Nanobody mutations against a ComN-like regulator

The target is the ComN-like post-transcriptional regulator from Paenibacillaceae.

Target sequence: MAEEQIPVEEDDYEEDQARNDEEWDEAYMSRVIEELCISKAEEFRLLGYEQVTGADVWQCVSEPYIKTGMPRLHRIVNDILTLKITKFMNQMTLNAYKGIEF

Starting nanobody, numbered sequentially: QVQLVESGGGLVQAGGSLRLSCAASGRTFFINVMGWFRRAPGKEREFVATISWIEGTTFYTDSVKGRFTISRDHAKNTVSLQMNSLRPEDTAVYYCAASRGARITPDEDEYDYWGQGTRVTVSA

Structure prediction before any mutation:
């Protein structure tokens, strides 16, 4: 017999209460973005791309946001975490063509 | 678009200190690098200091190392330049600059946005 007492759900929701769960102040968003970009850059350096910085990652991830505006944090997090080396390297090549040093 | 507004300039005696501030407004999440340049009377504009937004990496021209400190404040979208041990040769108009590119560089052509400048005069 499963005697684990099922915790009472916090079902005392009266109405919509999740609105602010997804919105963070700018300082928190900046810290999250910084940490993830630094971590992704380290991932790319371990793959052999020794000159990659967190700023390079952010430049790549945020390029589409210039036209669309900043998305919610969870989208930004996903975009950083799923950034693949091939997409990053393609952007680096395009930046060099435009005169942007990598 | 991004607007940069400098403040904190003024007249100070040699050996004194000033703190410059640069407030960024507009689409500031796209800025990766911010920094300071200066133009002394009769001279070309020269690099002073820069800081990366994501990692906080700093770079200074040799003549200000140990005297000037650049810093960032994410919550206020500001960059500051603390200038200590000021010398008459530090007299210049100081410009805030910002770039969407990730490169820390002394090359002013790499900076996309510029402030109007704030005047610093250091008297003997």

All structures and binding outcomes here are computed predictions, and none has been measured.

Trial 1 makes R27→L + N32→W in the starting nanobody, the first template. In CDR1, R27 hydrogen-bonds to the backbone of target I66, and N32 grazes target A55, W58 and Q59. The pair is expected to reduce affinity greatly, so the template stays. No reliable pose emerges; the lost bond or crowding by tryptophan could be responsible.

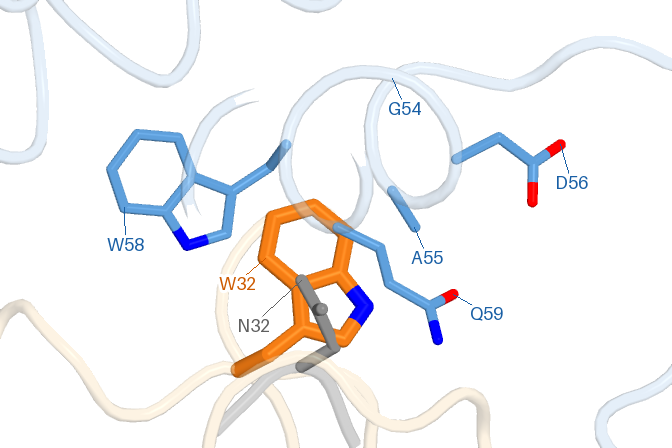
N32→W near target A55, W58 and Q59, with the old side chain gray, the new one orange and target residues blue. The close-ups each come from a single predicted structure, whose polar contacts are dashed; the text goes by what most predictions agree on, which may be fewer bonds.

Trial 2 tries E55→Y + G101→T. E55 in CDR2 rests against target I38, T53 and G54 and hydrogen-bonds to the G54 backbone, while G101 in CDR3 skims target Q59. A large drop in affinity is expected, and neither mutation is kept. The variant cannot be placed with confidence, perhaps because tyrosine cannot reproduce the carboxylate's bond.

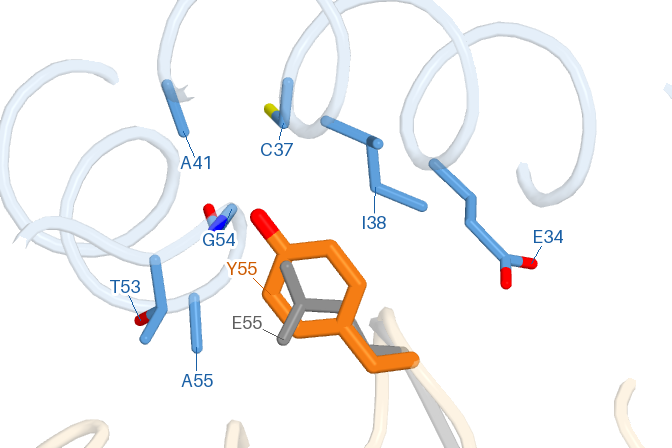
E55→Y laid onto the template's pose, near target I38, T53 and G54.

Trial 3 is F29→W + E110→L. F29 in CDR1 lies against target E26, I33 and M70, its backbone bonded to target W58; E110 in CDR3 has no lasting contact. The mutations are expected to enhance affinity, and both enter the template. W29 keeps those contacts and adds target M29 and S30, though binder A102 loses its backbone bond to target Q59. The larger ring probably covers more of the helix, but L110, still out of contact, may also contribute.

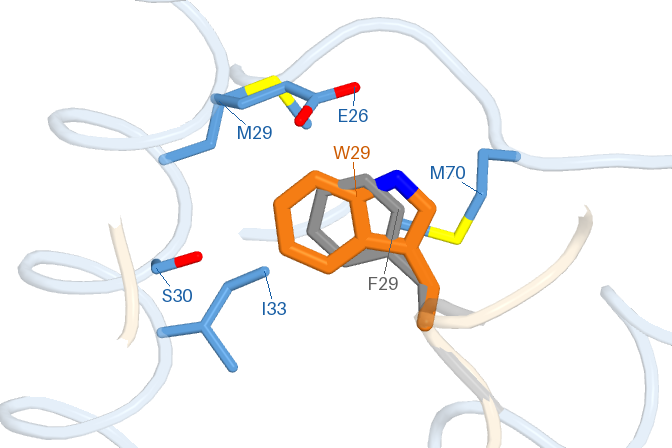
F29→W among target E26, M29, S30, I33 and M70.

Trial 4 combines F30→I + L110→E. F30 in CDR1 sits against target S62, Y65, I66 and M70, while L110 has no steady partner. Affinity is expected to fall, leaving the template unchanged. I30 only brushes I66, and binder W29 trades target E26, M29 and S30 for Y65. E110 lies near target E101, so both lost packing and charge repulsion are plausible causes.

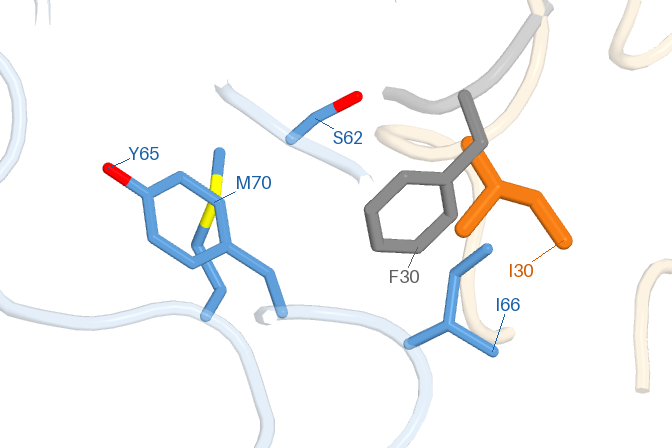
F30→I beside target S62, Y65, I66 and M70.

Trial 5 changes CDR2 with I54→K + E55→H. I54 contacts target E34, I38, G54, A55 and W58, and E55 bonds to the target G54 backbone. This is expected to reduce affinity sharply and is discarded. There is no dependable pose to inspect, but placing lysine in a largely nonpolar patch and removing the carboxylate could each be costly.

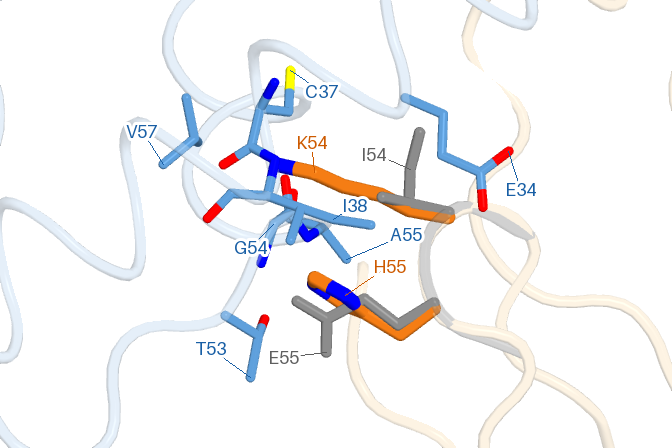
I54→K + E55→H laid onto the template's pose, near target E34, I38, G54 and A55.

Trial 6 makes W29→Y + N32→L. W29 spans target E26, M29, S30, I33 and M70, whereas N32 lightly meets target A55, W58 and Q59. Reduced affinity is expected, and the template stands. L32 settles against W58 and Q59, but Y29 misses M29 and S30, and binder H74 also leaves S30. The smaller ring may give up more than leucine adds.

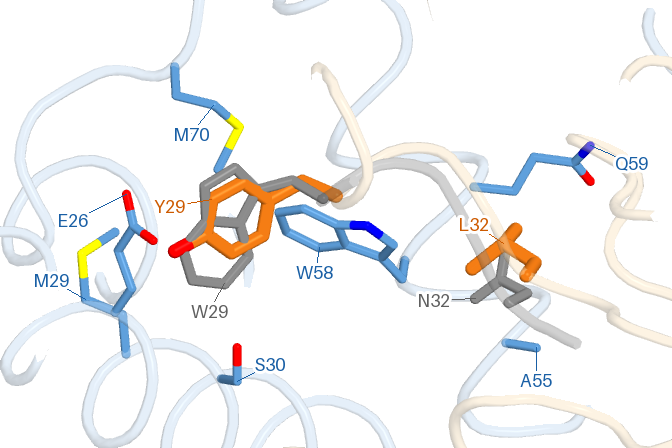
W29→Y + N32→L with target E26, M29, S30, W58, Q59 and M70.

Trial 7 introduces S52→R + I104→L, in CDR2 and CDR3, where neither residue has a steady target contact. The pair is expected to enhance affinity and is carried forward. In a shifted pose, R52 lies on target T53 and A55 and forms a salt bridge with target E101. L104 contacts target E101 and F102, with a backbone bond to E101, and binder F47 and F59 also reach F102. The broader interface probably helps, though neither mutation is tested alone.

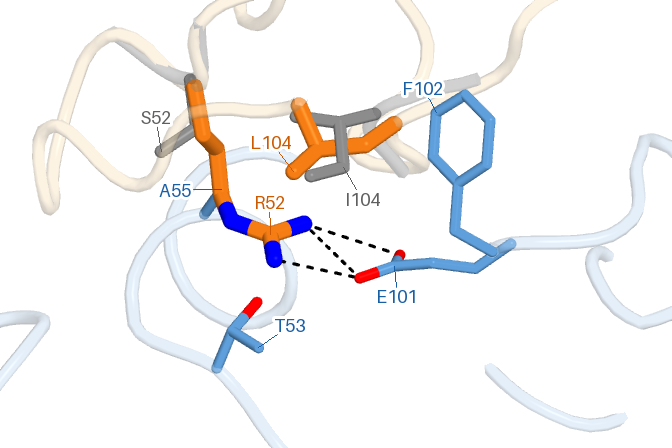
S52→R + I104→L with target T53, A55, E101 and F102, the old binder laid onto the new pose.

Trial 8 tests F30→I alone, replacing the ring that meets target S62, Y65, I66 and M70. It is expected to reduce affinity and is not retained. The pose moves, I30 keeps just a glancing contact with I66, and binder W29 leaves target S30 and I33 for Y65. Isoleucine seems too short to fill this site and hold the neighboring tryptophan in place.

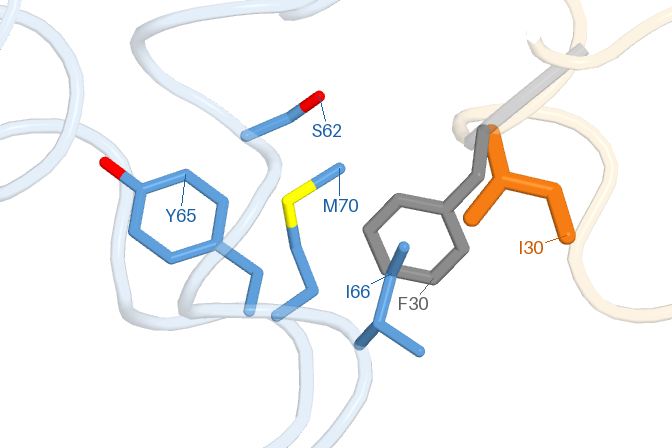
F30→I with target S62, Y65, I66 and M70.

Trial 9 makes E55→M, at the residue that touches target I38 and T53 and bonds to the target G54 backbone. Expected affinity falls steeply, so E55 stays. No trustworthy pose is found. Methionine has a similar reach but no carboxylate, which suggests that this site needs the polar group.

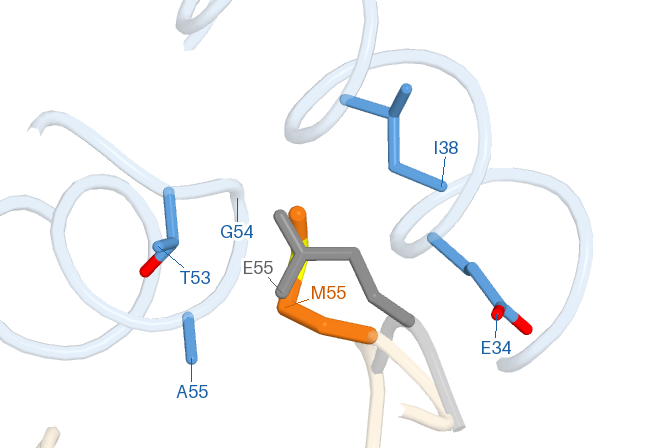
E55→M laid onto the template's pose, near target I38, T53, G54 and A55.

Trial 10 is W53→L + D109→E. W53 in CDR2 leans on target M1, and D109 in CDR3 has no stable contact. Enhanced affinity is expected, making this the template. L53 just reaches target E34, and E109 remains unengaged. As the pose shifts, binder F47 leaves target F102, R52 loses its salt bridge to target E101, and H74 loses a hydrogen bond to target S30. These contacts do not explain the gain.

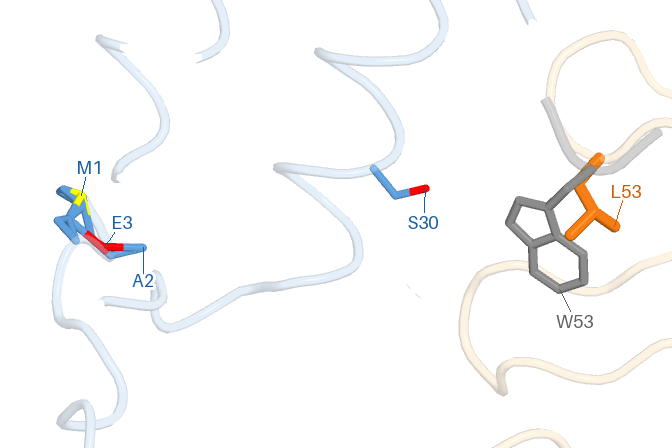
W53→L near target M1, A2, E3 and S30.

Trial 11 pairs W29→I + R103→H. W29 covers target E26, M29, S30, I33 and M70. R103 in CDR3 forms a salt bridge with target D56, bonds to the target Q51 backbone and touches target F102. The pair is expected to reduce affinity greatly and is dropped. I29 misses E26 and M29, H103 scarcely reaches D56, and binder R27 loses its bond to target I66. Reduced packing and the missing salt bridge may both matter.

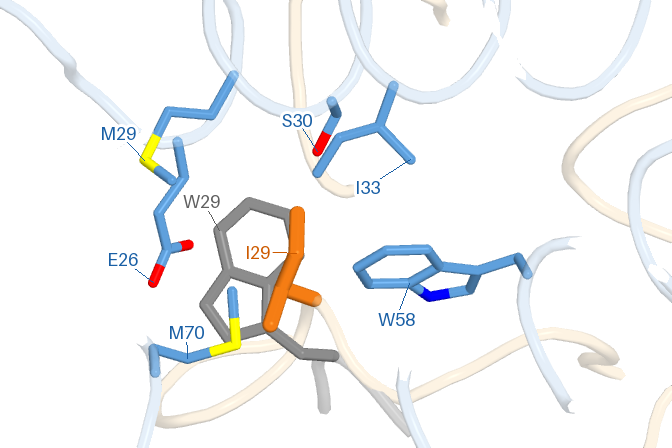
W29→I among target E26, M29, S30, I33, W58 and M70.

Trial 12 tries R27→Y + L104→P. R27 bonds to the target I66 backbone, and L104 now only grazes target E101. Affinity is expected to stay about the same, and the template is retained. Y27 rests on target M70 and bonds to its backbone, while binder P104 and P106 meet target F102. The new contacts may simply offset those lost.

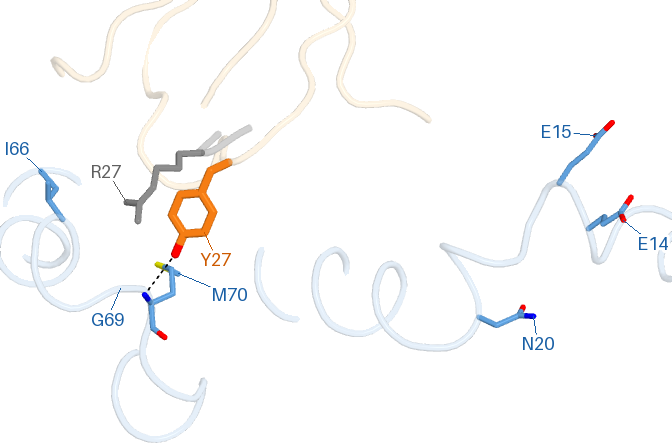
R27→Y near target I66, G69 and M70.

Trial 13 combines F30→I + L104→Q. F30 occupies its site on target S62, Y65, I66 and M70, and L104 skims target E101. Little change in affinity is expected, and neither mutation is adopted. I30 again loses most of its packing, but the pose shifts, Q104 bonds backbone to backbone with target F102, and binder F47 and T50 contact F102 too. These gains may compensate for the missing ring.

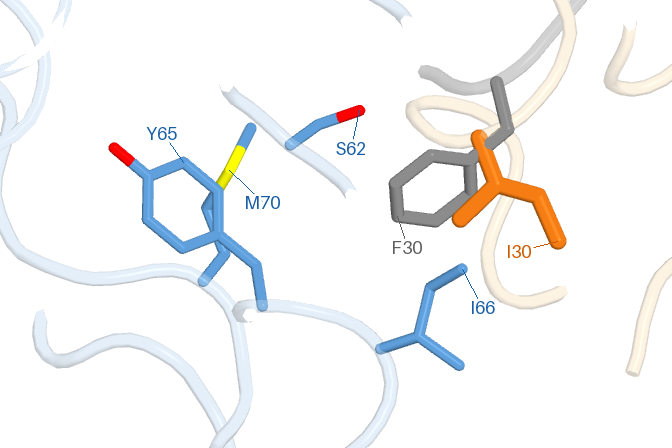
F30→I alongside target S62, Y65, I66 and M70.

Trial 14 makes T57→D, at a CDR2 position without a persistent target contact. The mutation is expected to enhance affinity and joins the template. D57 has no steady contact either. Binder E55 gains a bond to the target A55 backbone but leaves target I38, while I54 leaves target A55 and R103 loses its bond to target Q51. An indirect adjustment of the loop is possible, but the contacts give no clear explanation.

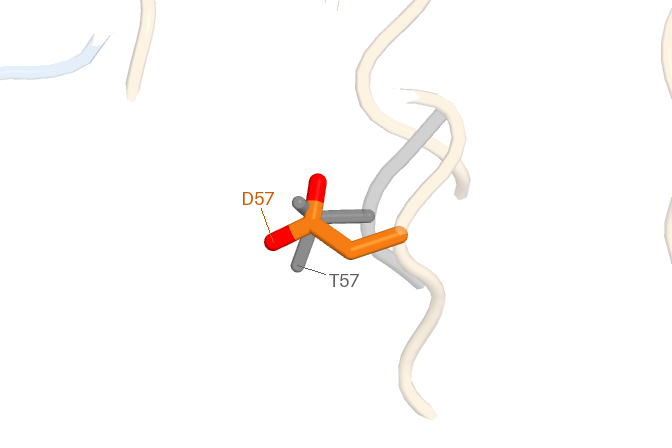
T57→D, with no target residue close enough to be drawn.

Trial 15 is N32→L + A102→N. Both residues touch target A55, and A102 in CDR3 also touches target D56. Lower affinity is expected, so the template holds. L32 meets target Q59 and N102 hydrogen-bonds to target T53 and D56, but binder R52 leaves T53 and R103 loses its salt bridge with D56. The new bonds may displace more useful interactions.

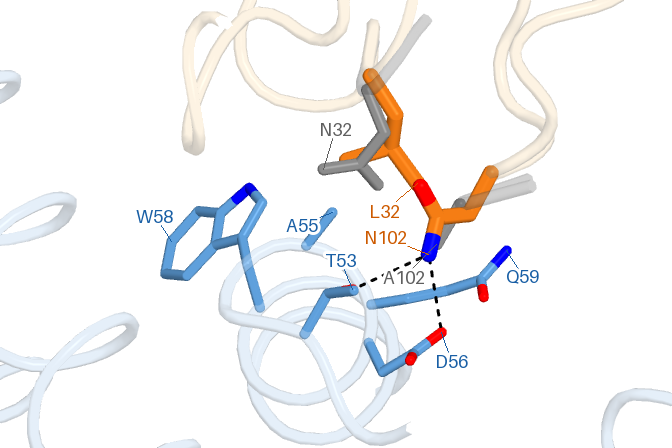
N32→L + A102→N with target T53, A55, D56, W58 and Q59.

Trial 16 tests E55→Y alone, with E55 now bonded to the backbone of target G54 and A55. A severe loss of affinity is expected, and glutamate is kept. The binding pose becomes uncertain. A bulky, neutral ring is probably a poor substitute for a carboxylate accepting backbone hydrogen bonds at the start of a helix.

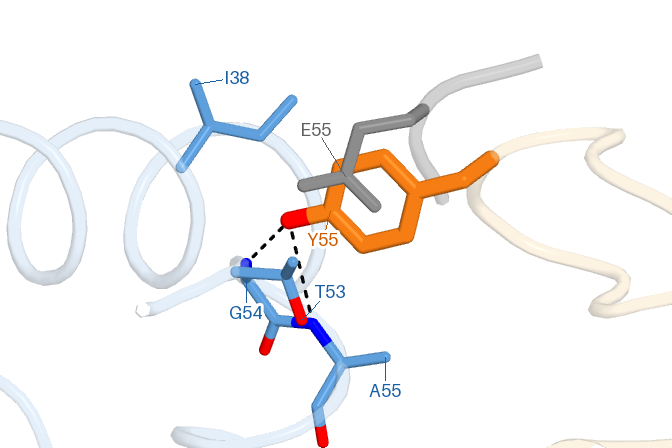
E55→Y near target I38, T53, G54 and A55.

Trial 17 makes R27→P + R52→K. R27 bonds to the target I66 backbone, and R52 lies along target T53 and A55. Together they are expected to reduce affinity greatly, and both are set aside. P27 has no steady contact, K52 only brushes T53, and binder W29 loses target E26, M29 and S30. Proline may distort CDR1, while lysine lacks arginine's flat packing surface.

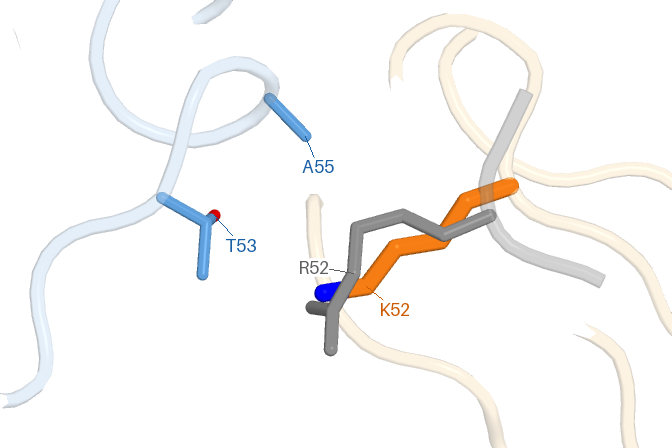
R52→K beside target T53 and A55.

Trial 18 tries I54→W + R100→I. I54 sits against target E34, I38, G54 and W58, and R100 in CDR3 lightly touches target Q59 and I66. Expected affinity is much reduced, and the template stays. W54 adds target I33, C37 and A55 but leaves I38 and G54, while I100 grazes only Q59. The contacts do not readily explain so large a loss, although tryptophan may be too bulky here.

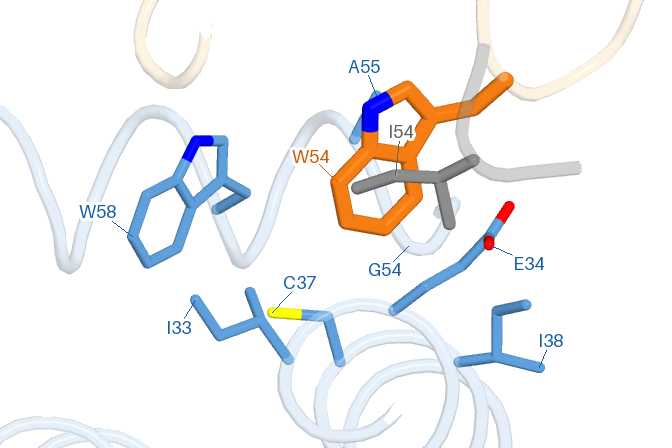
I54→W among target I33, E34, C37, I38 and W58.

Trial 19 combines F30→I + E55→D. F30 contacts target S62, Y65, I66 and M70, and E55 bonds to the backbone of target G54 and A55. The pair is expected to reduce affinity sharply and is not kept. I30 hardly reaches I66, D55 merely skims target T53, and binder W29 loses target E26, M29 and S30. Aspartate keeps the charge but appears too short for the backbone bonds, probably adding to the cost of F30→I.

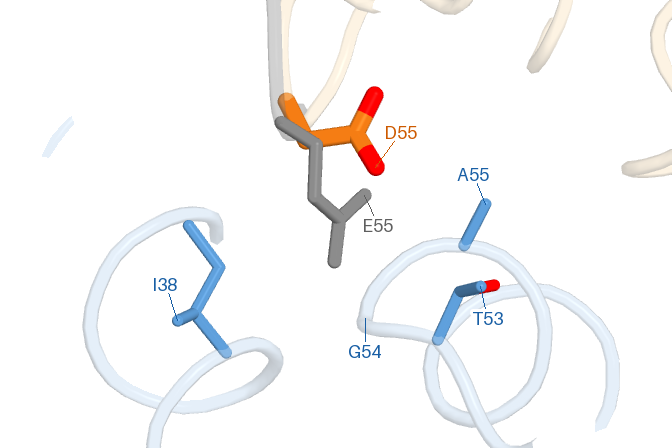
E55→D near target I38, T53, G54 and A55.

The best design is the template from trial 14, carrying F29→W + S52→R + W53→L + T57→D + I104→L + D109→E + E110→L. Together these mutations are expected to enhance affinity greatly over the start, and the interface is predicted with confidence.

Final sequence: QVQLVESGGGLVQAGGSLRLSCAASGRTWFINVMGWFRRAPGKEREFVATIRLIEGDTFYTDSVKGRFTISRDHAKNTVSLQMNSLRPEDTAVYYCAASRGARLTPDEELYDYWGQGTRVTVSA

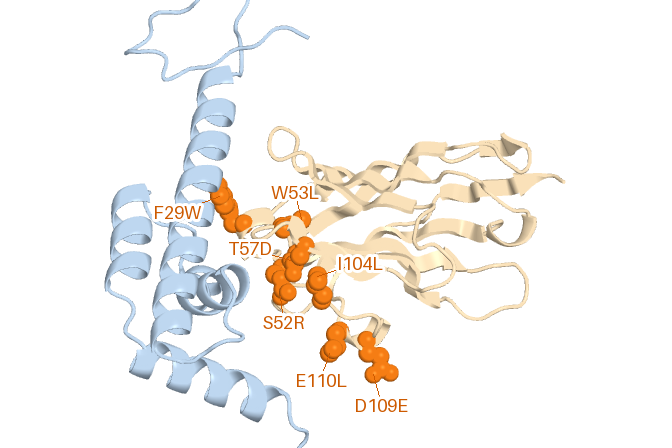
The whole final complex, with the target pale blue, the binder pale orange and side chains that differ from the start as orange spheres.

The predictions favor large aromatic side chains in CDR1: W29 across target E26, M29, S30, I33 and M70, and F30 against target S62, Y65, I66 and M70. In CDR2 they favor a medium-sized hydrophobic I54 by target I38 and W58 and, most clearly, E55 reaching the backbone of target G54 and A55. Every variant that replaces this glutamate has much lower predicted affinity.

Around that core, the favored design sets R52 on target T53 and A55 and a small A102 on target A55 and D56. Salt bridges join binder R103 to target D56 and framework R72 to target E34. Binder R27 bonds to the target backbone, a role that tyrosine may also fill, and D57 helps without a steady contact.

The predictions argue against losing the charge or length of binder E55 and against shrinking the rings at 29 and 30. With less certainty, because the mutations come in pairs, they also disfavor lysine or tryptophan at binder position 54, leucine or proline at 27, bulky hydrophobic residues at 32, and changes that break the salt bridge to target D56.